# Editing a nanobody against an arylsulfate sulfotransferase-like protein

The surface this nanobody covers is mostly helical, a patch of nonpolar side chains bordered by arginines and glutamates. It belongs to an arylsulfate sulfotransferase-like protein from Alphaproteobacteria, possibly a single domain of it. All structures and binding changes here are computed predictions, not observations.

Target sequence: MSLVKRSLTLKGHRTSLALEPEFWQVLDETARSRKASLASVVDAIDGERPPEQALSSAVRVWVIRTLRRAART

Starting nanobody: EVQLVESGGGTVQPGGSLRLSCEVSGTTIILITPGWDRQAPGKQRELVATINQIGEINYADSVKGRFAISRDKDKNTVYLEMNNLKPEDTAVYYCDVGRYDFRTGKYDHSWGQGTQVTVSS

This is the structural model for those sequences.
């Protein structure tokens, strides 16, 4: 499994992020559905994560937990 | 703190239409998963419509083809267009916003105070 590296500008700072292609696909779809840039989606996650959690980890966790949203029961 | 303000409810005759609005603030809007719930007197709260994180829309079977959920791309607003309304659609309708909380590891929901929809002749 290969990581795909992309460069993003987050709040004026250039950041490099490497994720498996499946995560990029979900992030791209999220950005498209929100009519927002990919950088905006990643920046939002970066702003919400605790400082001790790596950005790549926060992104992967967000993708999985949001995709697995259960109907309220 | 998340704030949700629903509006657009009212009383209509069977076959009528209404458009509900929900303005969302106090959260990172790009990360939320919006939806609408309803609760009729004496019944359990029911999911009506949701938009997931990749834009896929799901409806309760009872409203498919009659209701449409959407987001305003220029505003932090979620809509529910309700057409061909029936007496059984009578309920309080709640805007429902879901989001993941990184600090607790939990997926949380917030609801507004609701808006009444009444379908009667």
């Amino acid at each position: 499994m290969s990581l795909v590296k992309r460069s993003l500008t987050l709040k004026g700072h250039r950041t490099s992020l490497a994720l498996e292609p499946e995560f990029w696909q979900v992030l791209d779809e999220t950005a498209r559905s929100r009519k927002a840039s990919l950088a905006s989606v990643v920046d939002a996650i970066d702003g919400e994560r605790p400082p001790e959690q790596a950005l790549s980890s926060a992104v992967r966790v967000w993708v999985i937990r949001t995709l697995r949203r259960a109907a309220r029961t | 703190e998340v704030q949700l303000v629903e509006s657009g409810g009212g009383t209509v005759q069977p076959g009528g239409s209404l458009r509900l609005s929900c303005e969302v603030s106090g959260t990172t809007i790009i990360l939320i998963t919006p939806g609408w719930d309803r609760q009729a007197p004496g019944k359990q709260r029911e999911l009506v419509a949701t938009i997931n994180q990749i834009g896929e829309i799901n409806y309760a079977d009872s409203v498919k083809g009659r209701f449409a959920i959407s987001r305003d791309k220029d505003k932090n607003t979620v809509y529910l267009e309700m057409n061909n309304l029936k007496p059984e659609d009578t309920a309080v309708y709640y805007c429902d916003v879901g989001r993941y909380d990184f600090r607790t590891g939990k997926y949380d929901h917030s609801w507004g105070q609701g808006t009444q929809v009444t379908v009667s002749s």

Numbering runs sequentially along each chain, without an antibody scheme. Edits always refer to the binder, whose three variable loops are CDR1, CDR2 and CDR3. Each round is built on and compared with the parent, the best design so far.

## Round 1

Q: What does Q53G+I54L+G105Q do in CDR2 and CDR3?

A: Predicted affinity increases, and this becomes the parent. Binder position 53 gives up packing on target W62, T66 and L67, but keeps its backbone hydrogen bond to R34 and adds one to the R69 backbone. Binder position 54 moves from target E29 to L67, a more natural partner for a nonpolar side chain. Binder position 105 loses its backbone hydrogen bond to target R65. No single edit can be credited.

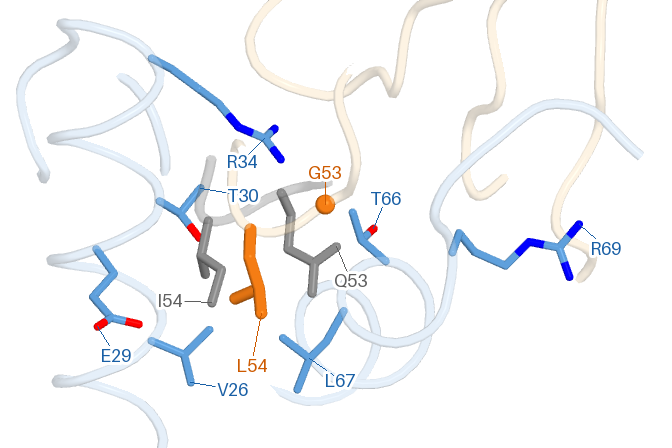
Q53G and I54L near target E29, R34, L67 and R69, with old side chains gray, new ones orange and target residues blue. Each close-up shows one of several predicted models, with close polar atoms joined by dashes; the discussion ignores those that don't recur across predictions.

## Round 2

Q: How does N52S in CDR2 fare?

A: Computed binding goes up, so the edit is kept. The asparagine rests on target A70, whereas serine only brushes R34. Elsewhere, binder L31 and I32 gain backbone hydrogen bonds to target W62 and R34, and binder D96 pairs with target R72, though the new bond to the R69 backbone disappears. A smaller side chain may let the neighbouring loops settle.

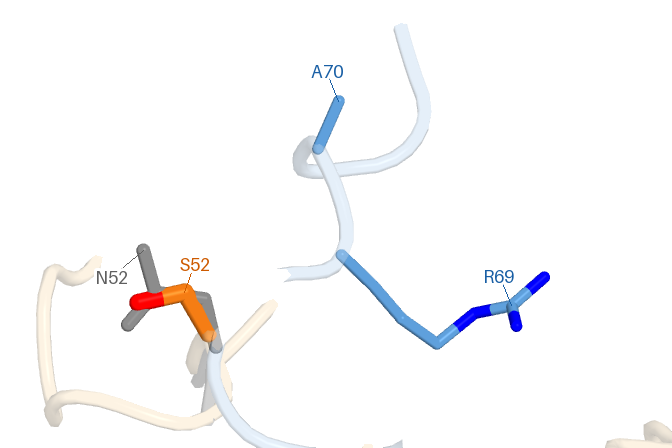
N52S beside target R69 and A70.

## Round 3

Q: What follows from L31M+Y100H+Y107K?

A: Predicted affinity decreases sharply. In the parent, binder L31 lies against target A44, I45, E48 and W62, binder Y100 against target V61 and R65, and binder Y107 against target T66 and R69. The variant has no reliable pose, so which disturbance matters most is unclear.

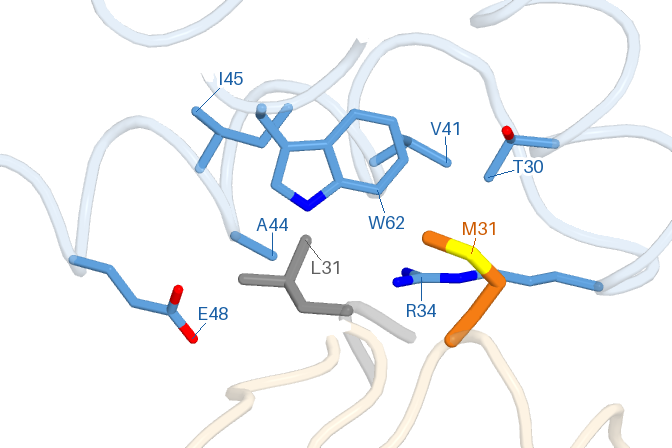
L31M among target V41, A44, I45, E48 and W62.

## Round 4

Q: What is the effect of I30S+T33F+Y107D?

A: The combination is predicted to weaken binding greatly. Binder S30 keeps the backbone hydrogen bond to target R34 but loses the isoleucine's contact with V41. Binder F33 leans on target T66 and R69, and binder D107 forms salt bridges with target R65 and R69. Despite these additions, the pose shifts and both CDR1 hydrogen bonds from round 2 vanish.

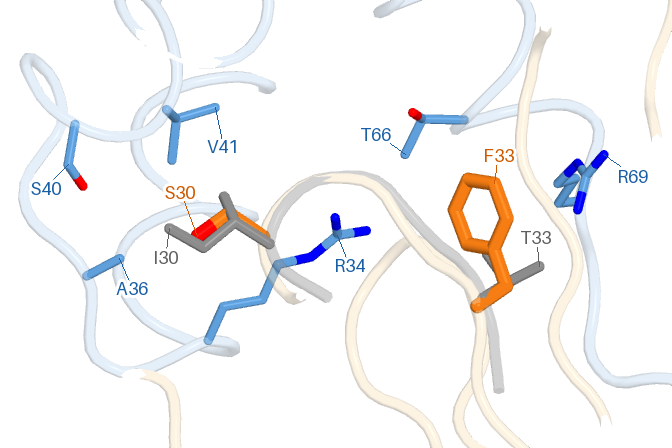
I30S and T33F with target R34, V41, T66 and R69.

## Round 5

Q: How about I30F alone, in CDR1?

A: Computed binding goes down steeply. The isoleucine fits against target V41 while its backbone bonds to R34; with phenylalanine, no dependable pose emerges. A rigid ring is probably too bulky here.

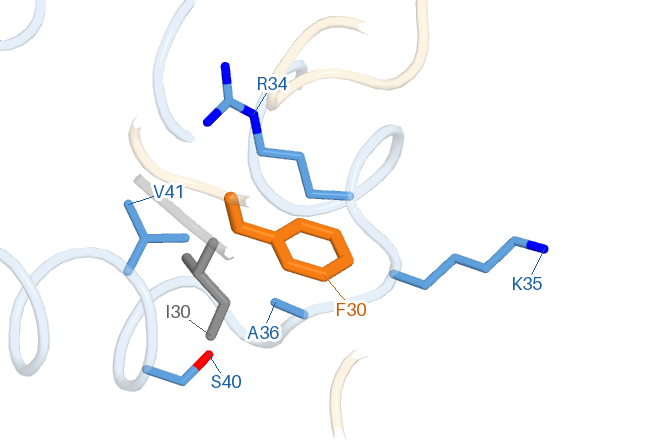
I30F, laid onto the parent's pose, near target R34, A36 and V41.

## Round 6

Q: What happens with S52E in CDR2?

A: Predicted affinity decreases. Unlike the serine, glutamate forms a salt bridge with target R69, but binder L31 loses its hydrogen bond to target W62 and binder L47 leaves target R72. Together with round 2, this suggests that small size matters more here than charge pairing.

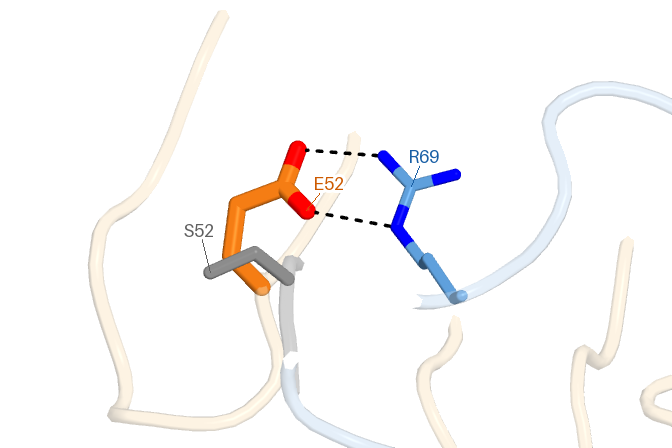
S52E beside target R69.

## Round 7

Q: Where does I29L+Y107K lead?

A: It is predicted to weaken binding severely, and the pose becomes uncertain. Binder I29 hardly touches the target, while the lysine replaces a ring resting on target T66 and R69. Repulsion from target R65 and R69 is plausible, here and in round 3, but Y107K is not isolated in either.

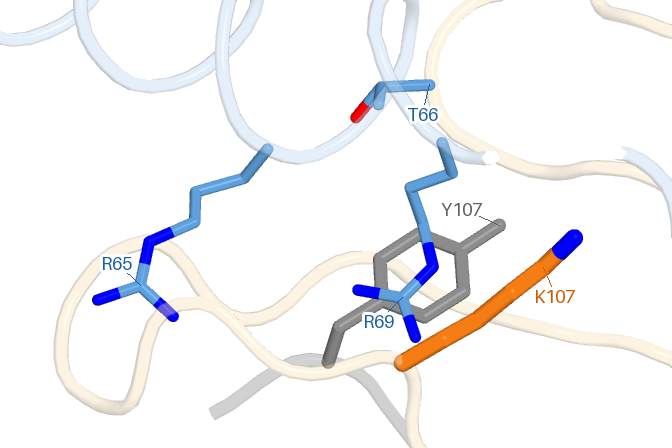
Y107K, laid onto the parent's pose, by target R65, T66 and R69.

## Round 8

Q: What does R99S do in CDR3?

A: Computed binding goes down heavily, with no trustworthy pose. The arginine forms a salt bridge with target E48, and serine has neither the charge nor the reach to replace it. That pairing likely helps anchor the loop.

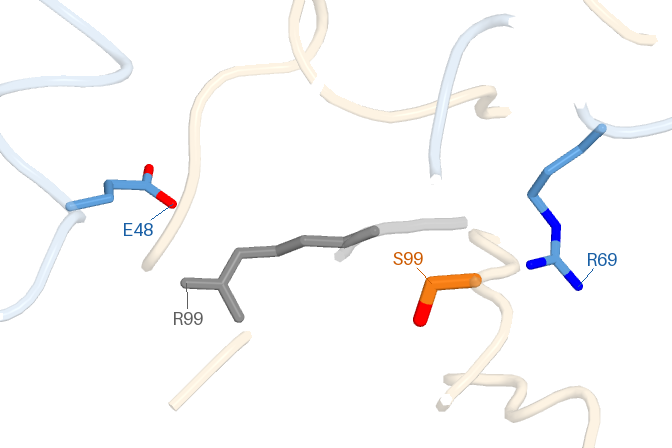
R99S, laid onto the parent's pose, with target E48 and R69.

## Round 9

Q: How does T27D+T33V+Y100F compare with the parent?

A: Predicted affinity decreases. Binder T27 hydrogen-bonds to target E48; aspartate loses that bond and brings a like charge nearby, a possible cause. Binder V33 remains peripheral, and F100 keeps the tyrosine's contacts with target V61 and R65. The L31 hydrogen bond to target W62 also goes.

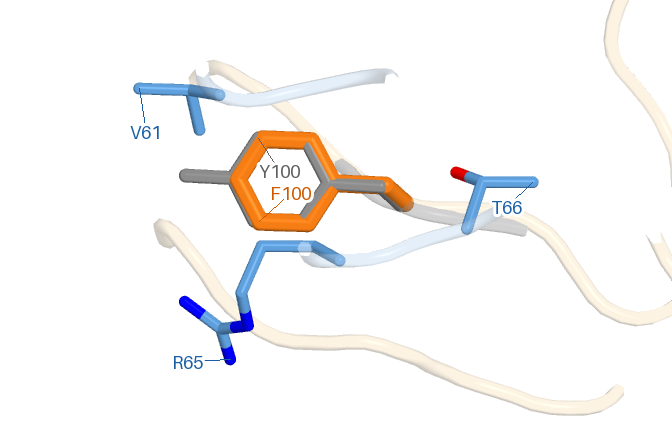
Y100F with target V61, R65 and T66.

## Round 10

Q: What comes of I29V+Y107E?

A: The pair is predicted to strengthen binding and becomes the parent. Binder E107 trades the tyrosine's packing for salt bridges with target R65 and R69, while V29 makes no lasting contact. Charge matching is the likelier explanation, although neither edit is isolated. Aspartate makes the same bridges in round 4, so they evidently cannot offset every accompanying change.

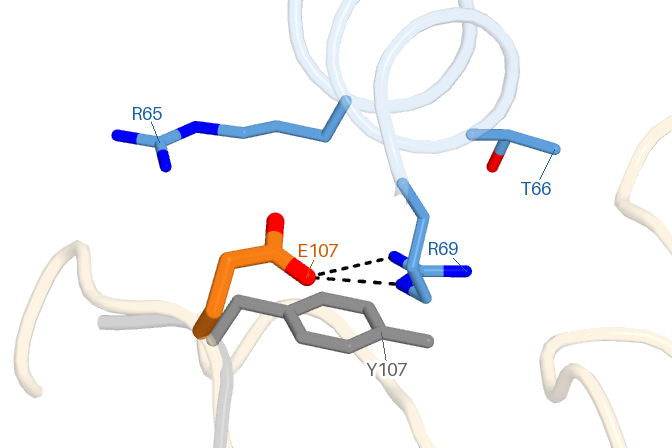
Y107E with target R65, T66 and R69.

## Round 11

Q: What results from R99L+Y100T in CDR3?

A: Computed binding goes down. Binder L99 cannot pair with target E48, and T100 leaves target V61 and R65 for W62. Both hydrogen-bond to target R69, and the loop gains backbone bonds to R65, but binder E107 loses both salt bridges. The new bonds seem a poor exchange for the charge pairs.

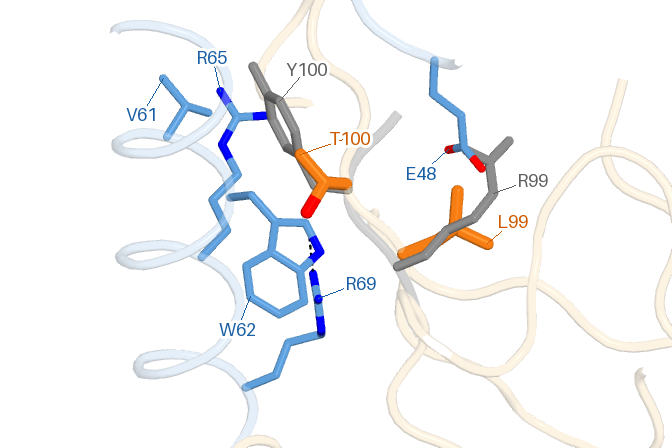
R99L and Y100T with target E48, V61, W62, R65 and R69.

## Round 12

Q: What does L31I change in CDR1?

A: Predicted affinity decreases. Isoleucine retains target A44, E48 and W62 but loses I45, and binder F102 comes away from target W62. The two isomers branch at different carbons, so shape appears to matter in this nonpolar patch.

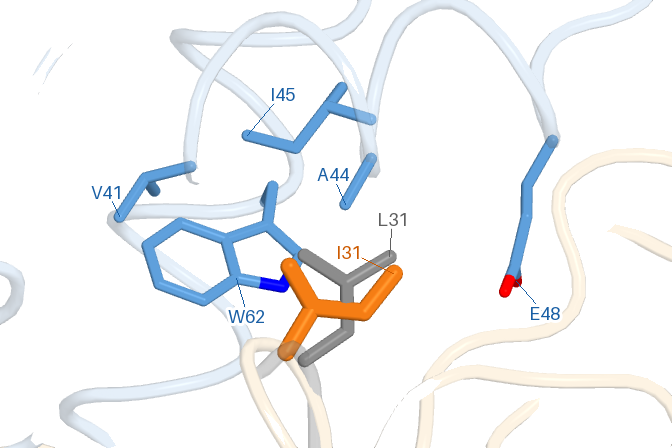
L31I among target A44, I45, E48 and W62.

## Round 13

Q: How does I32L+F102H turn out?

A: Computed binding goes down markedly. Binder position 32 only grazes target R34 either way. Binder F102 nestles among target I45, E48, R49, P50, A58 and W62, whereas histidine keeps just R49, A58 and W62. The smaller, polar ring probably fills this pocket poorly.

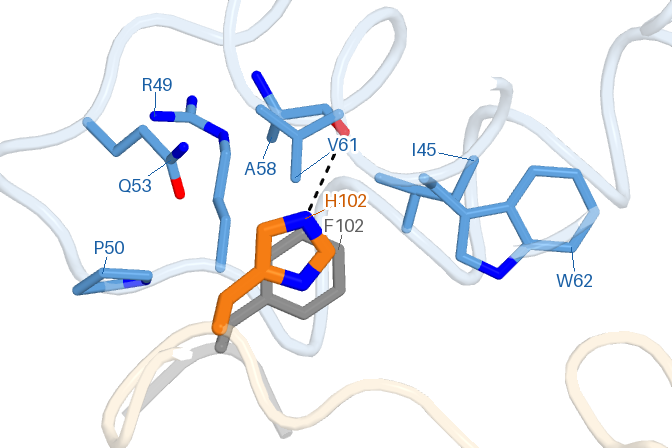
F102H with target I45, R49, P50, A58 and W62.

## Round 14

Q: And F102I on its own?

A: This edit is predicted to weaken binding greatly, leaving no credible pose. Isoleucine is nonpolar too, so the pocket between target I45, P50 and W62 seems to need the breadth of a flat ring as well.

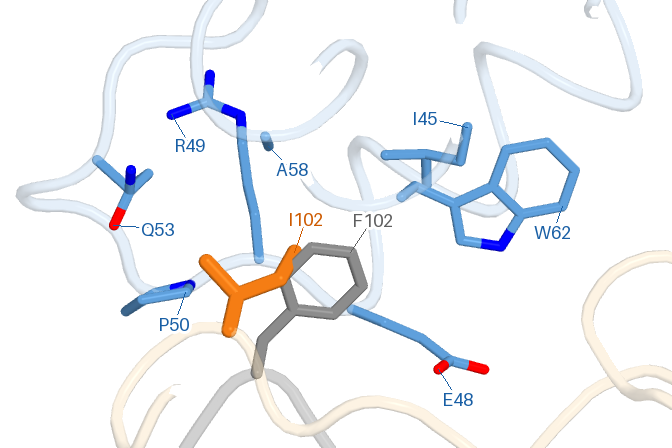
F102I with target I45, P50, A58 and W62.

## Round 15

Q: What is the result of I30L+G98R?

A: Predicted affinity is essentially unchanged, and the parent stays. Binder L30 keeps the backbone bond to target R34 and moves from V41 to S40. Where glycine made little contact, binder R98 lies along target R69 and R72 and hydrogen-bonds to the A70 backbone. Like-charge repulsion might cancel those gains, or the edits may offset each other.

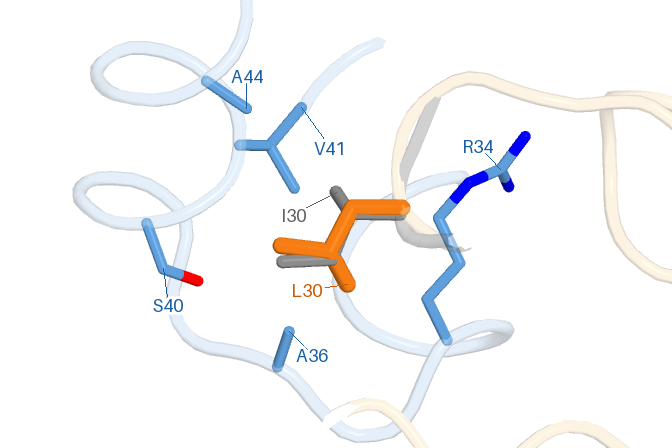
I30L near target R34, S40 and V41.

## Round 16

Q: What does I32D+F102H bring?

A: Predicted affinity decreases substantially, and no pose is convincing. Binder I32 has little target contact to lose, while F102H again replaces the ring in the pocket by target W62. The histidine is suspect, though the new CDR1 charge may contribute.

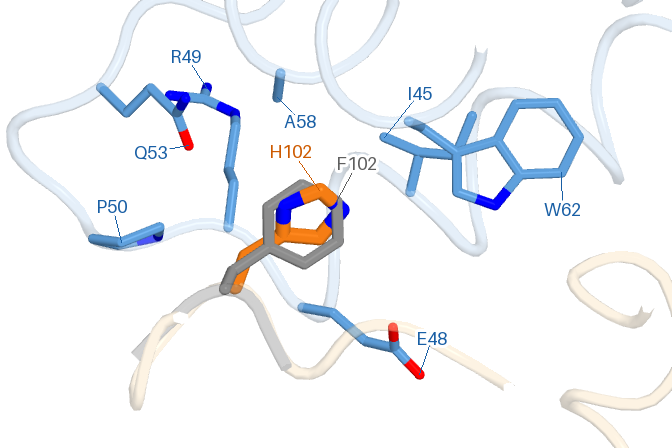
F102H with target I45, E48, P50 and W62.

## Round 17

Q: How does T33I+Y100F+F102Y perform?

A: Computed binding goes down sharply. Binder positions 33 and 100 keep their contacts with target R69 and with V61 and R65, respectively. Binder Y102 hydrogen-bonds to the backbone of target A58 and reaches Q53, but loses I45 and W62. Its hydroxyl may draw the ring off the nonpolar surface, though the other edits cannot be excluded.

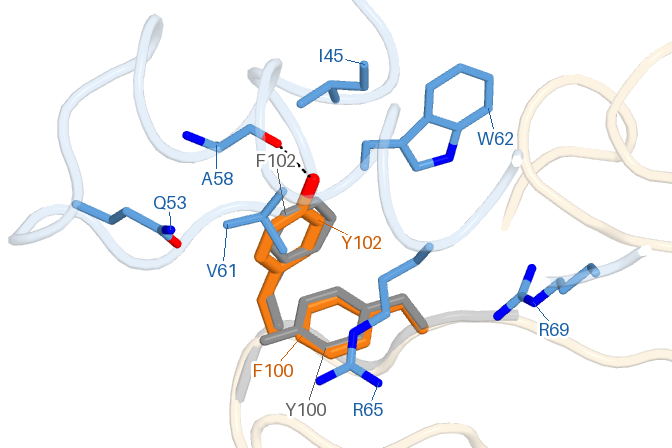
F102Y and Y100F with target I45, Q53, A58, V61, W62 and R65.

## Round 18

Q: What happens with T28G+I30L in CDR1?

A: The pair is predicted to weaken binding severely. The pose shifts, binder T28's slight contact with target A44 and E48 disappears, and position 30 detaches from target R34 and V41. Binder T27 and L31 lose their hydrogen bonds too. Since I30L is tolerated alongside G98R, a loop loosened by glycine is a reasonable suspicion.

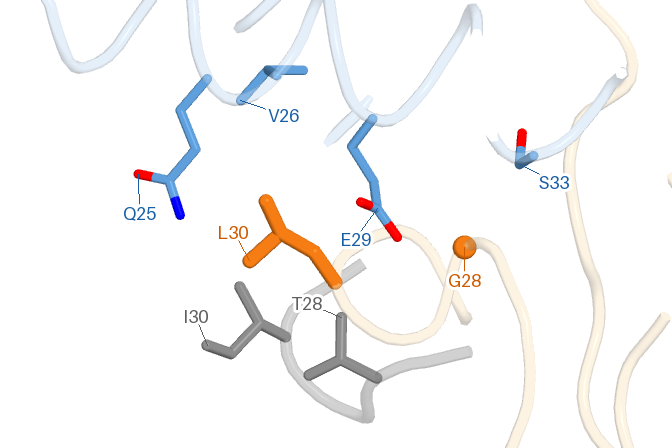
T28G and I30L near target V26, E29 and S33, with the parent laid onto the new pose.

## The resulting design

The overall best comes from round 10 and carries I29V+N52S+Q53G+I54L+G105Q+Y107E. Its predicted affinity is far higher than the starting design's, and its interface is modelled with confidence.

Final nanobody: EVQLVESGGGTVQPGGSLRLSCEVSGTTVILITPGWDRQAPGKQRELVATISGLGEINYADSVKGRFAISRDKDKNTVYLEMNNLKPEDTAVYYCDVGRYDFRTQKEDHSWGQGTQVTVSS

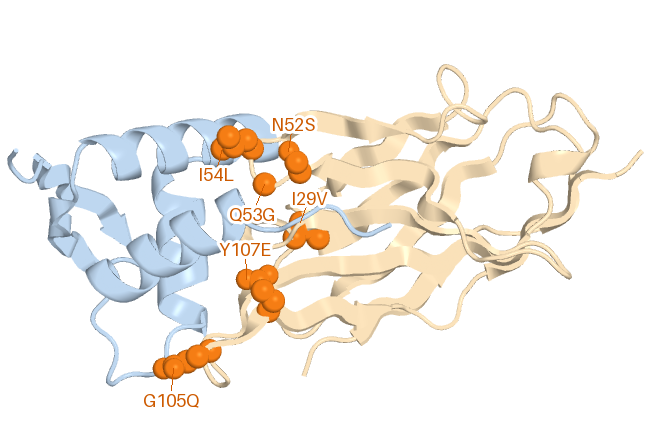
The final complex, with the target pale blue, the binder pale orange and side chains that differ from the start as orange spheres.

## What this target wants

The predictions favor a closely fitted nonpolar core: binder L31 and F102 against target I45 and W62, an aliphatic side chain at binder position 30 near target V41, and an aromatic ring at 100 over target V61 and R65. In CDR2, they favor small residues at 52 and 53, with leucine at 54 on target L67.

Around that core, they favor complementary polar partners: binder R99 and T27 for target E48, binder E107 for target R65 and R69, and binder D37 and D96, present from the start, for target R72.

They argue against replacing binder F102, L31 or R99, and against a ring at 30 or glutamate at 52. Lysine at 107, aspartate at 27 and glycine at 28 also look unfavorable, though they appear only in combinations. An added salt bridge or hydrogen bond does not raise predicted affinity in these variants when the core contacts suffer.